# Fitting a helical minibinder to pseudouridine synthase

A loop phenylalanine sits at the heart of this site on pseudouridine synthase, flanked by other aromatic rings and several positive charges. A 70-residue minibinder meets it with helices 1 and 3. Every structure and outcome here is computed, and none has been measured.

Target: MEEKSDEEWILDLQDIADYQFGKGAGEGLFTGDIRIERSRTGRARQIHSEDEYIATHTKGGRLSLGIEGGKRLRKSLEFPAYRVRVGEESEIYVREGKNAFAKFVIDVDPNIRPKDEVMVVGENDCLLAVGRAKMSADAMLDFNRGVAVKVREGQLE

Starting binder: NEEPEDEIQEIAYEVDILMQRGKEGRPMRELLRAYREFQEAVRNGEDDEVLYAFAEQVFRLIEAVEREAQ

A model of the two together, with the target as the first chain:
């Protein structure tokens, strides 16, 4: 019977982040005083840094982000990686945690696929929210209705 | 895939943006009337098919308002 240490989990989480988001993501997300909250089975579940919620290690093995995680990721990845950019008129709604709707998407990382974890950004690549893509990048630009990103946490939440 | 709550949110969002743009006149009044009817259907707990029919009417009127010059 073997229980993975916090140090071993941090390295694995960095590898998961690099796989999910690309080179540099793991170091960007999981550097500093990292605290891991574990599931009942000992699996790393929630990751914090200095009492700031960063990310969840989901049952599916991928990361979902909190807004502080999004801030770290945005610094680590060059625009447009994992960005969904919305127009100025919708920025306040997304900051407040409302969804990003396809009608208002004006630019997007072309590699985004449904279920990807993404950053919703506004003018000058400012972070508005984090959440899960509900459409491919092409669909976000083609559709005039529907949820492009199901927002988990907005910047003003 | 899409939930009724997401549809409600989108409609409110788009109507509010049209108000911020200063849209006025008969097309906007017709939209706001349809929007109130949609909100009443939601409050009354109508089933999803009825809610989506009201929502389609509201979206059609949103498009009509957007086509108005000024």
């Amino acid at each position: 019977m073997e229980e993975k240490s916090d140090e071993e989990w941090i390295l694995d989480l960095q590898d998961i982040a690099d796989y999910q988001f690309g080179k540099g993501a793991g170091e960007g997300l999981f550097t500093g005083d990292i605290r891991i909250e574990r599931s009942r089975t000992g699996r790393a579940r929630q990751i914090h840094s200095e009492d700031e919620y960063i990310a969840t290690h989901t049952k599916g093995g991928r990361l979902s982000l909190g807004i502080e995680g999004g801030k770290r990721l945005r610094k680590s990845l060059e625009f447009p990686a994992y960005r969904v950019r919305v127009g100025e008129e919708s920025e306040i709604y997304v900051r407040e945690g409302k969804n990003a709707f396809a009608k208002f998407v004006i630019d997007v990382d072309p590699n985004i696929r449904p279920k990807d974890e993404v950053m919703v950004v506004g003018e000058n690549d400012c972070l508005l929210a984090v959440g899960r893509a509900k459409m491919s990048a092409d669909a976000m630009l083609d559709f005039n209705r529907g949820v492009a990103v199901k927002v988990r946490e907005g910047q003003l939440e | 895939n899409e939930e009724p709550e997401d549809e409600i949110q989108e409609i409110a969002y788009e109507v509010d943006i049209l108000m911020q743009r200063g849209k006025e006149g008969r097309p906007m009044r017709e939209l706001l009337r349809a929007y109130r009817e949609f909100q009443e259907a939601v409050r009354n707990g109508e089933d999803d098919e009825v809610l989506y029919a009201f929502a389609e009417q509201v979206f059609r009127l949103i498009e009509a308002v957007e086509r108005e010059a000024q």

That phenylalanine is the target's F101. Residues numbered above 70 belong to the target, and lower numbers to the binder unless stated otherwise. Each trial modifies the current lead, initially the starting binder, and its swaps are kept only if it ranks better.

## Trial 1: E2D/E10L/E14K/E63D

In helix 1, E10 lies against F101 and R145 and hydrogen-bonds to the G146 backbone, while E14 touches F104 and pairs with K103. E63 grazes N144, and E2 has no steady partner. The variant ranks far worse, with no reliable pose. Lost polar contacts and a lysine facing K103 are plausible causes.

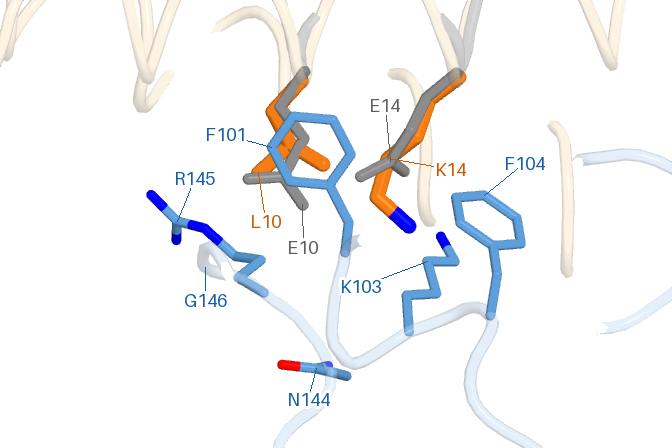
E10L and E14K overlaid on the earlier pose near F101, K103 and G146, with old side chains gray, new ones orange and target residues blue. Only one of the repeated predictions is pictured each time, with dashes for its possible hydrogen bonds; the description keeps to bonds found in a majority of the models.

## Trial 2: N1Y/E10N

N1 is a free terminal residue, whereas E10 reaches the G146 backbone. Predicted binding is much weaker. Y1 stays free, and N10 keeps only F101, suggesting that asparagine is too short to reach R145 and G146.

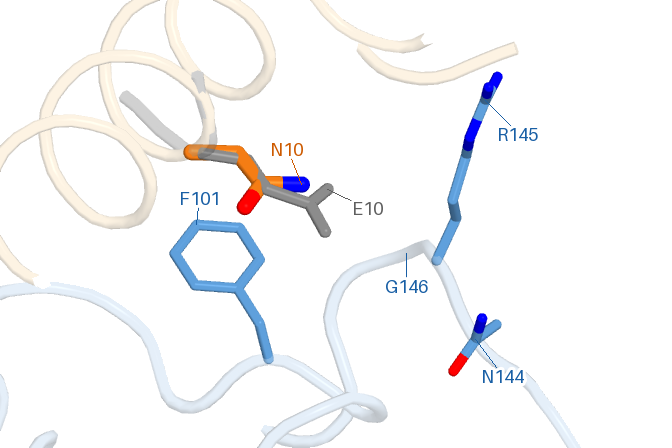
E10N beside F101, R145 and G146.

## Trial 3: Q9W/E56Y

Q9 rests against K98 and F101 and hydrogen-bonds to N99, while E56, in helix 3, forms a salt bridge with R145. This is a far poorer predicted binder. W9 touches only K98, and Y56 finds no partner. Aromatic bulk apparently cannot replace these polar links.

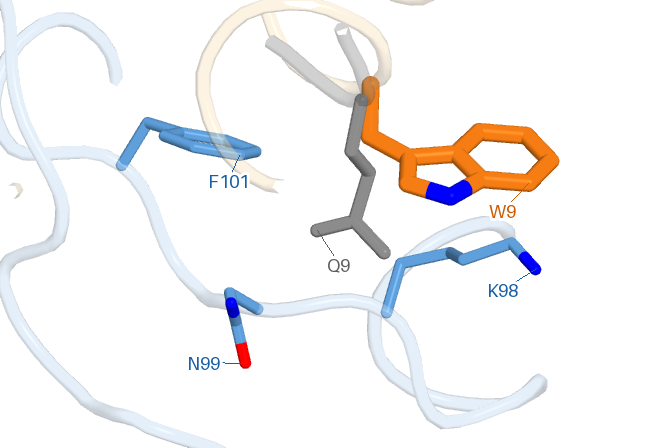
Q9W beside K98, N99 and F101.

## Trial 4: D6E/E10L/Y13L/D16L

Along helix 1, D6 engages N99, V147 and K150, E10 bonds to G146, Y13 nestles among the aromatic rings, and D16 bonds to Y93. The design ranks much worse. The leucines all touch aromatic residues and E6 keeps V147, but these positions lose their polar bonds, which greasy contact seems not to repay.

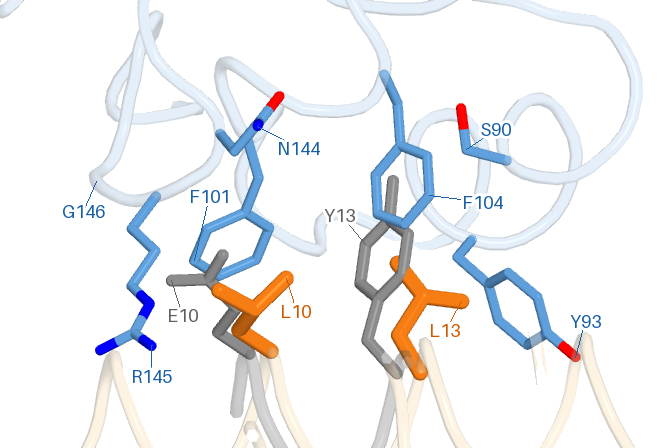
Y13L and E10L among Y93, F101, F104 and R145.

## Trial 5: E10Q/E63Q

Amides replace E10, which bonds to G146, and E63, at the edge of N144. The ranking is essentially unchanged. Q10 retains F101 and bonds to the N144 and G146 backbones, although D6 and Q20 lose polar contacts. Reach and hydrogen bonding may matter more than charge at position 10.

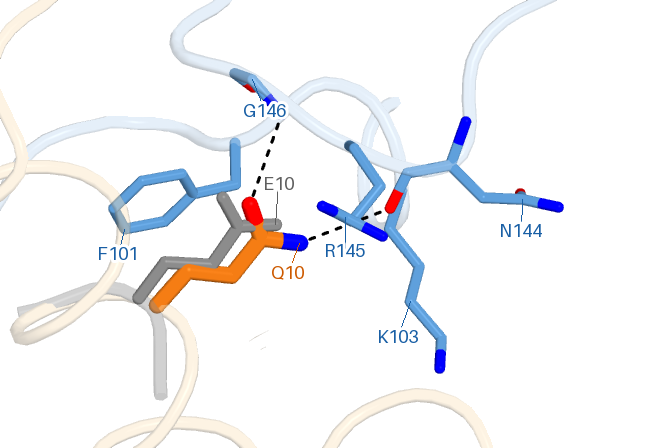
E10Q beside F101, N144 and G146.

## Trial 6: E2D/E7A/I17A

E2 and E7 lack steady partners, while I17 sits against E89, Y93 and F104. These swaps are predicted to diminish binding sharply, and no dependable pose emerges. Alanine probably leaves a gap beside the rings, though I17A is not tested alone.

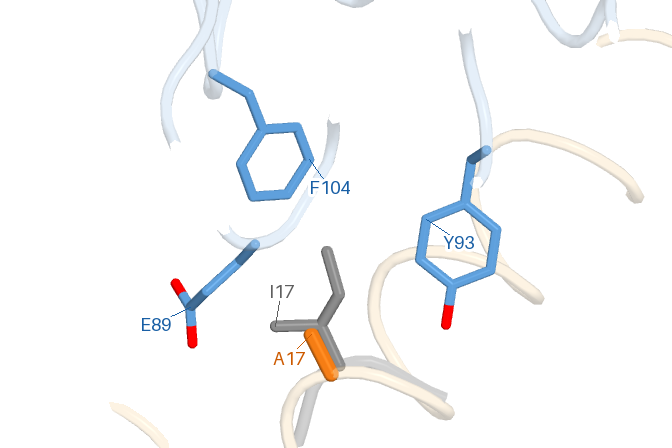
I17A overlaid on the earlier pose near E89, Y93 and F104.

## Trial 7: N1T/E14Y

N1 makes no lasting contact, and E14 pairs with K103 beside F104. Predicted binding stays about level. Y14 gives up the salt bridge but lies against F101, K103 and F104, so packing may substitute for charge here.

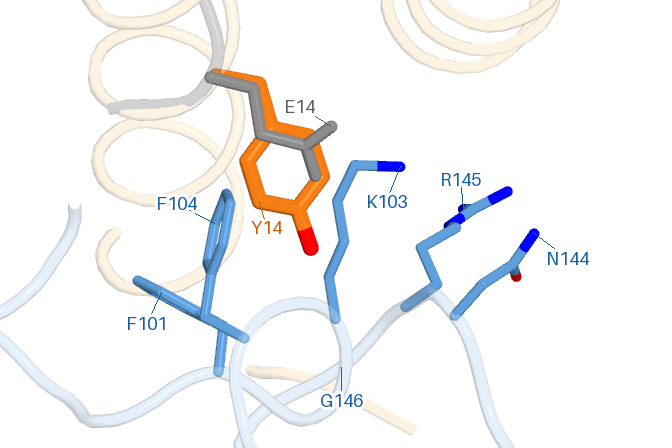
E14Y beside F101, K103 and F104.

## Trial 8: E3V/E14Q/Q20N/E63D

E3 and E63 brush K150 and N144 respectively, E14 pairs with K103, and Q20 bonds to Y93. The result ranks far worse. The binder shifts, bringing Q14 to the target's R45 and D63 to the target's R45, Q46 and T56. Losing the K103 and Y93 links may loosen the original placement.

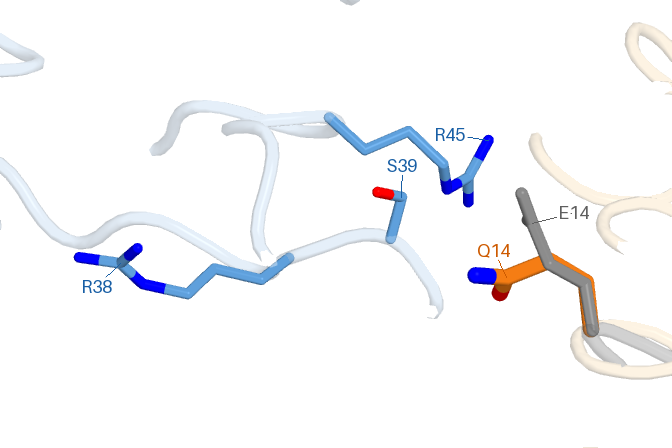
E14Q near the target's R38, S39 and R45, with the old binder overlaid on the new pose.

## Trial 9: I62D/E63R

In helix 3, I62 only skims K103, as E63 does N144. The variant is predicted to bind much worse and has no convincing pose. Those faint contacts explain little, but arginine may repel the target's nearby positive charges, and aspartate may destabilize the helix.

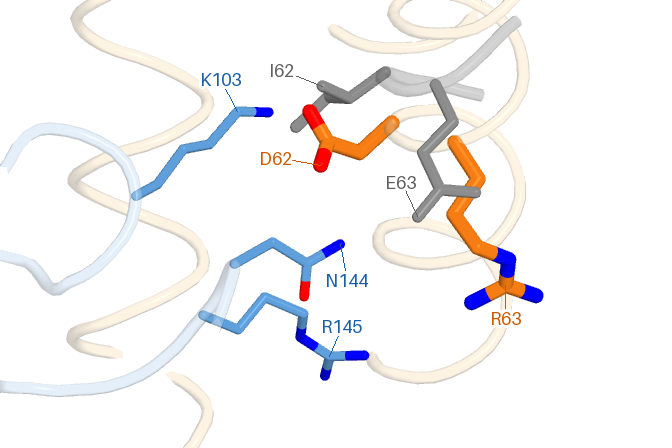
E63R and I62D overlaid on the earlier pose near K103, N144 and R145.

## Trial 10: E10N/D16F

E10 hydrogen-bonds to G146, and D16 to Y93. Predicted binding is far weaker. F16 still touches Y93, but Y13 loses K98, and N10 again keeps only F101. The echo of trial 2 points toward the shortened side chain at position 10.

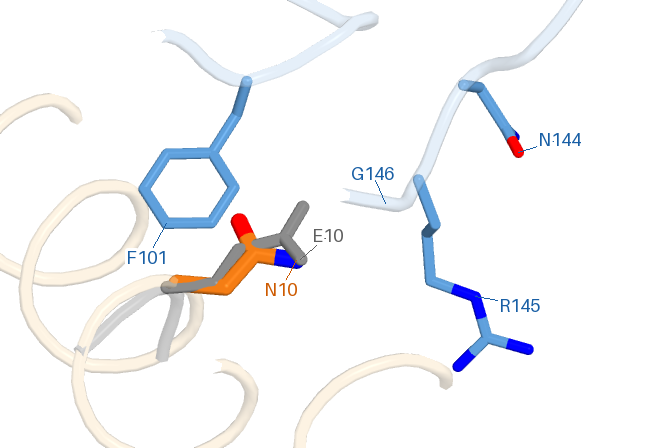
E10N near F101, N144, R145 and G146.

## Trial 11: E3R/Y13A/Q20N/I62A

Y13 contacts S90, Y93, K98, F101 and F104, Q20 bonds to Y93, and E3 and I62 are peripheral. This design ranks much worse and cannot be placed with confidence. Alanine may be too small for the aromatic patch, although the other swaps could contribute.

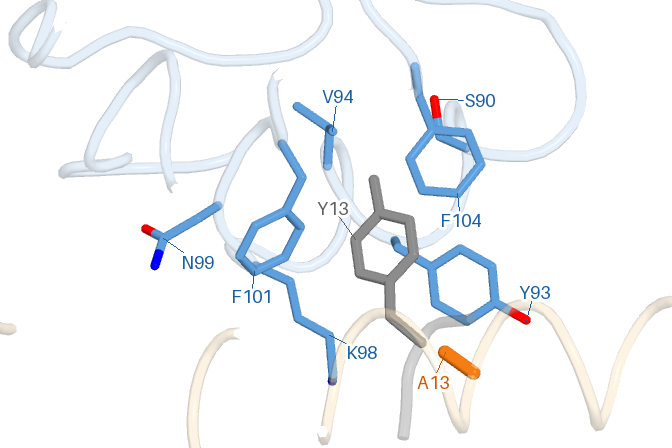
Y13A overlaid on the earlier pose among Y93, K98, F101 and F104.

## Trial 12: E14V/E63D/E66D

E14 and E66 both pair with K103, while E63 grazes N144. The variant ranks better and becomes the current lead. V14 rests against K103 and F104, D63 hydrogen-bonds to N144, and D66 keeps the salt bridge. Valine plausibly suits the ring and the lysine's hydrocarbon stem while D66 satisfies its charge, but no swap can be credited individually.

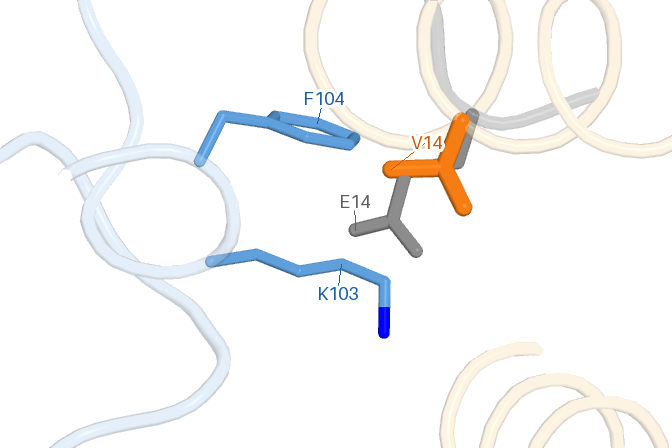
E14V beside K103 and F104.

## Trial 13: E10D/Y13R/I17D/D63L

E10 and D63 bond to G146 and N144 respectively, while Y13 and I17 cover the aromatic patch. The outcome is a much poorer predicted binder, without a trustworthy pose. Pressing charges against the rings is probably costly, as is disturbing the loop's hydrogen bonds.

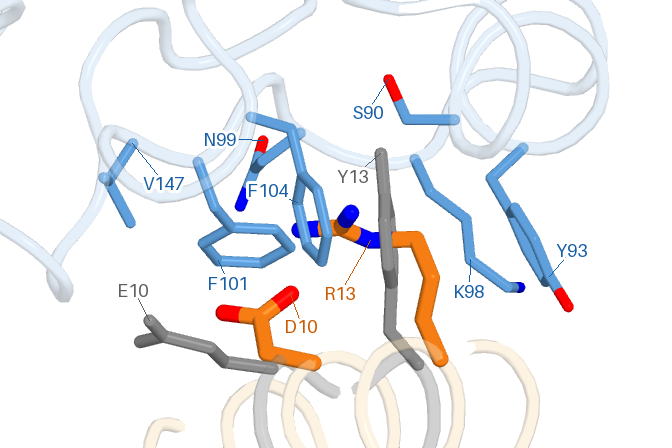
Y13R and E10D overlaid on the earlier pose near Y93, K98, F101 and F104.

## Trial 14: Y13V/D16A/E46A/F54L

Y13 spans the aromatic patch and bonds to the N99 backbone, and D16 bonds to Y93. Neither E46, in a loop, nor F54, in helix 3, engages the target. Predicted binding is stronger, and all four swaps enter the current lead. V13 touches Y93, K98 and F101, A16 just brushes Y93, and E10 and I17 gain packing against G146 and S90 respectively. Smaller side chains may let helix 1 settle closer.

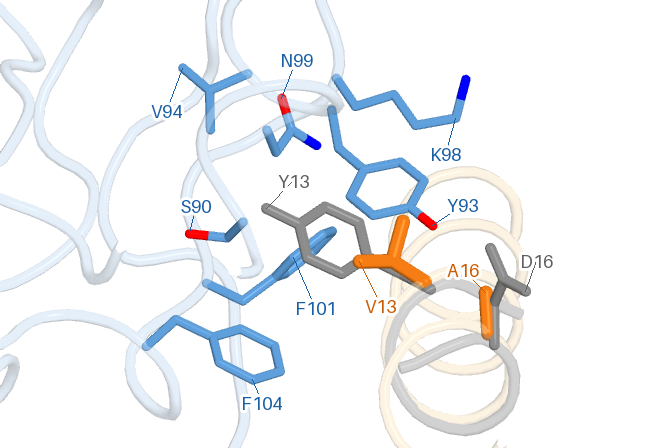
Y13V and D16A near S90, Y93, K98 and F101.

## Trial 15: E10M/V13Y/Q20S/I62Q

E10 bonds to G146 and Q20 to Y93, V13 meets Y93, K98 and F101, and I62 skims K103. The variant ranks far worse, with no reliable placement. Earlier leads accommodate tyrosine at 13, so suspicion falls more on methionine, which cannot reproduce glutamate's hydrogen bond, and on the short serine.

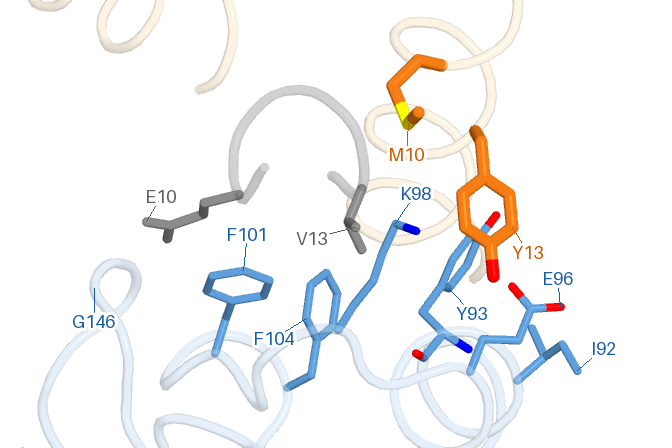
E10M and V13Y overlaid on the earlier pose near Y93, F101 and G146.

## Trial 16: P4L/E68A

Neither P4, early in helix 1, nor E68, late in helix 3, has a steady target contact. The pair is predicted to boost binding and joins the current lead. Both positions remain outside the interface, while E2 trades a bond to the V147 backbone for a salt bridge with K150. The contacts do not clearly explain the gain, though leucine and alanine both favor helices.

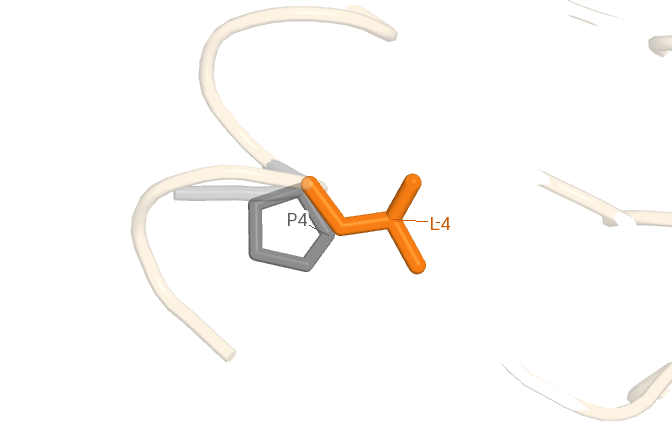
P4L, with no target residue close enough to draw.

## Trial 17: E10K/F59M

E10 lies against F101, R145 and G146, and F59 leans on R145. The design is predicted to bind far worse. K10 keeps only F101, and M59 has no steady contact. The salt bridges from E7 and E56 to R145 vanish, as does the bond from D63 to N144. A positive charge beside R145 likely unsettles this region, perhaps compounded by losing the ring.

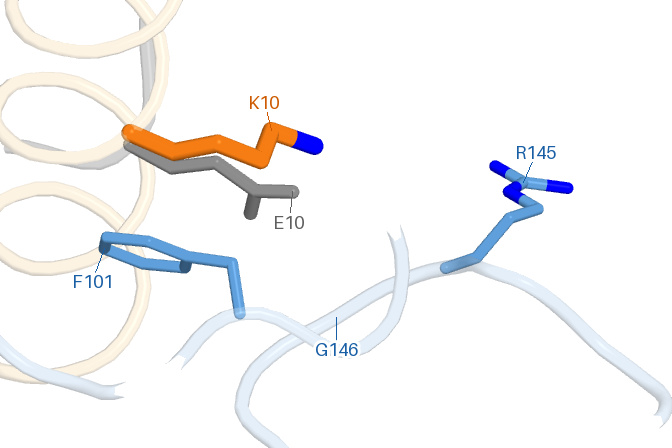
E10K beside F101, R145 and G146.

## The final design and what the target wants

The best design comes from trial 16 and ranks far better than the start, with a confidently predicted interface. It carries P4L/Y13V/E14V/D16A/E46A/F54L/E63D/E66D/E68A.

Final binder: NEELEDEIQEIAVVVAILMQRGKEGRPMRELLRAYREFQEAVRNGADDEVLYALAEQVFRLIDAVDRAAQ

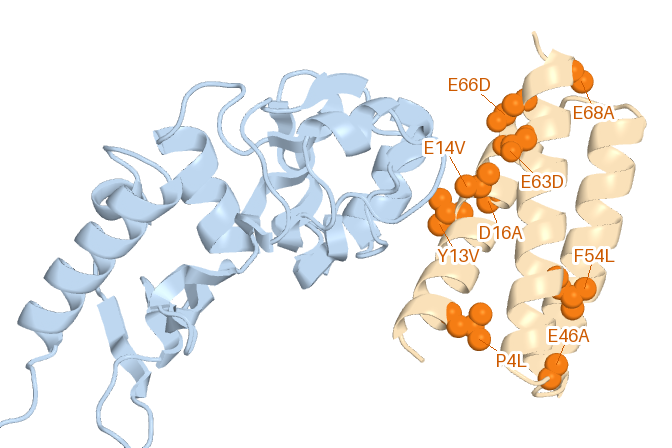
The final complex, with the target pale blue, the binder pale orange and side chains that differ from the start as orange spheres.

The predictions favor a compact hydrophobic strip, V13, V14 and I17, across the target's Y93, F101 and F104. Tyrosine is tolerated at 13 and 14 but is not required. Position 10 appears to need a polar side chain long enough to bond to the G146 backbone, either glutamate or glutamine.

Around this center, the favored design answers positive charges with acids: E2 and D6 meet K150, E7 and E56 meet R145, and D66 meets K103. Hydrogen bonds join Q9 to N99, Q20 to Y93 and D63 to N144, while R21 pairs with E89 and F59 rests on R145.

The predictions disfavor designs with short, hydrophobic or positive residues at 10, alanine or charge at 13 and 17, bulky rings at 9 and 56, or new positive charges facing K103 and R145. Because every trial combines swaps, these preferences remain inferences about individual positions.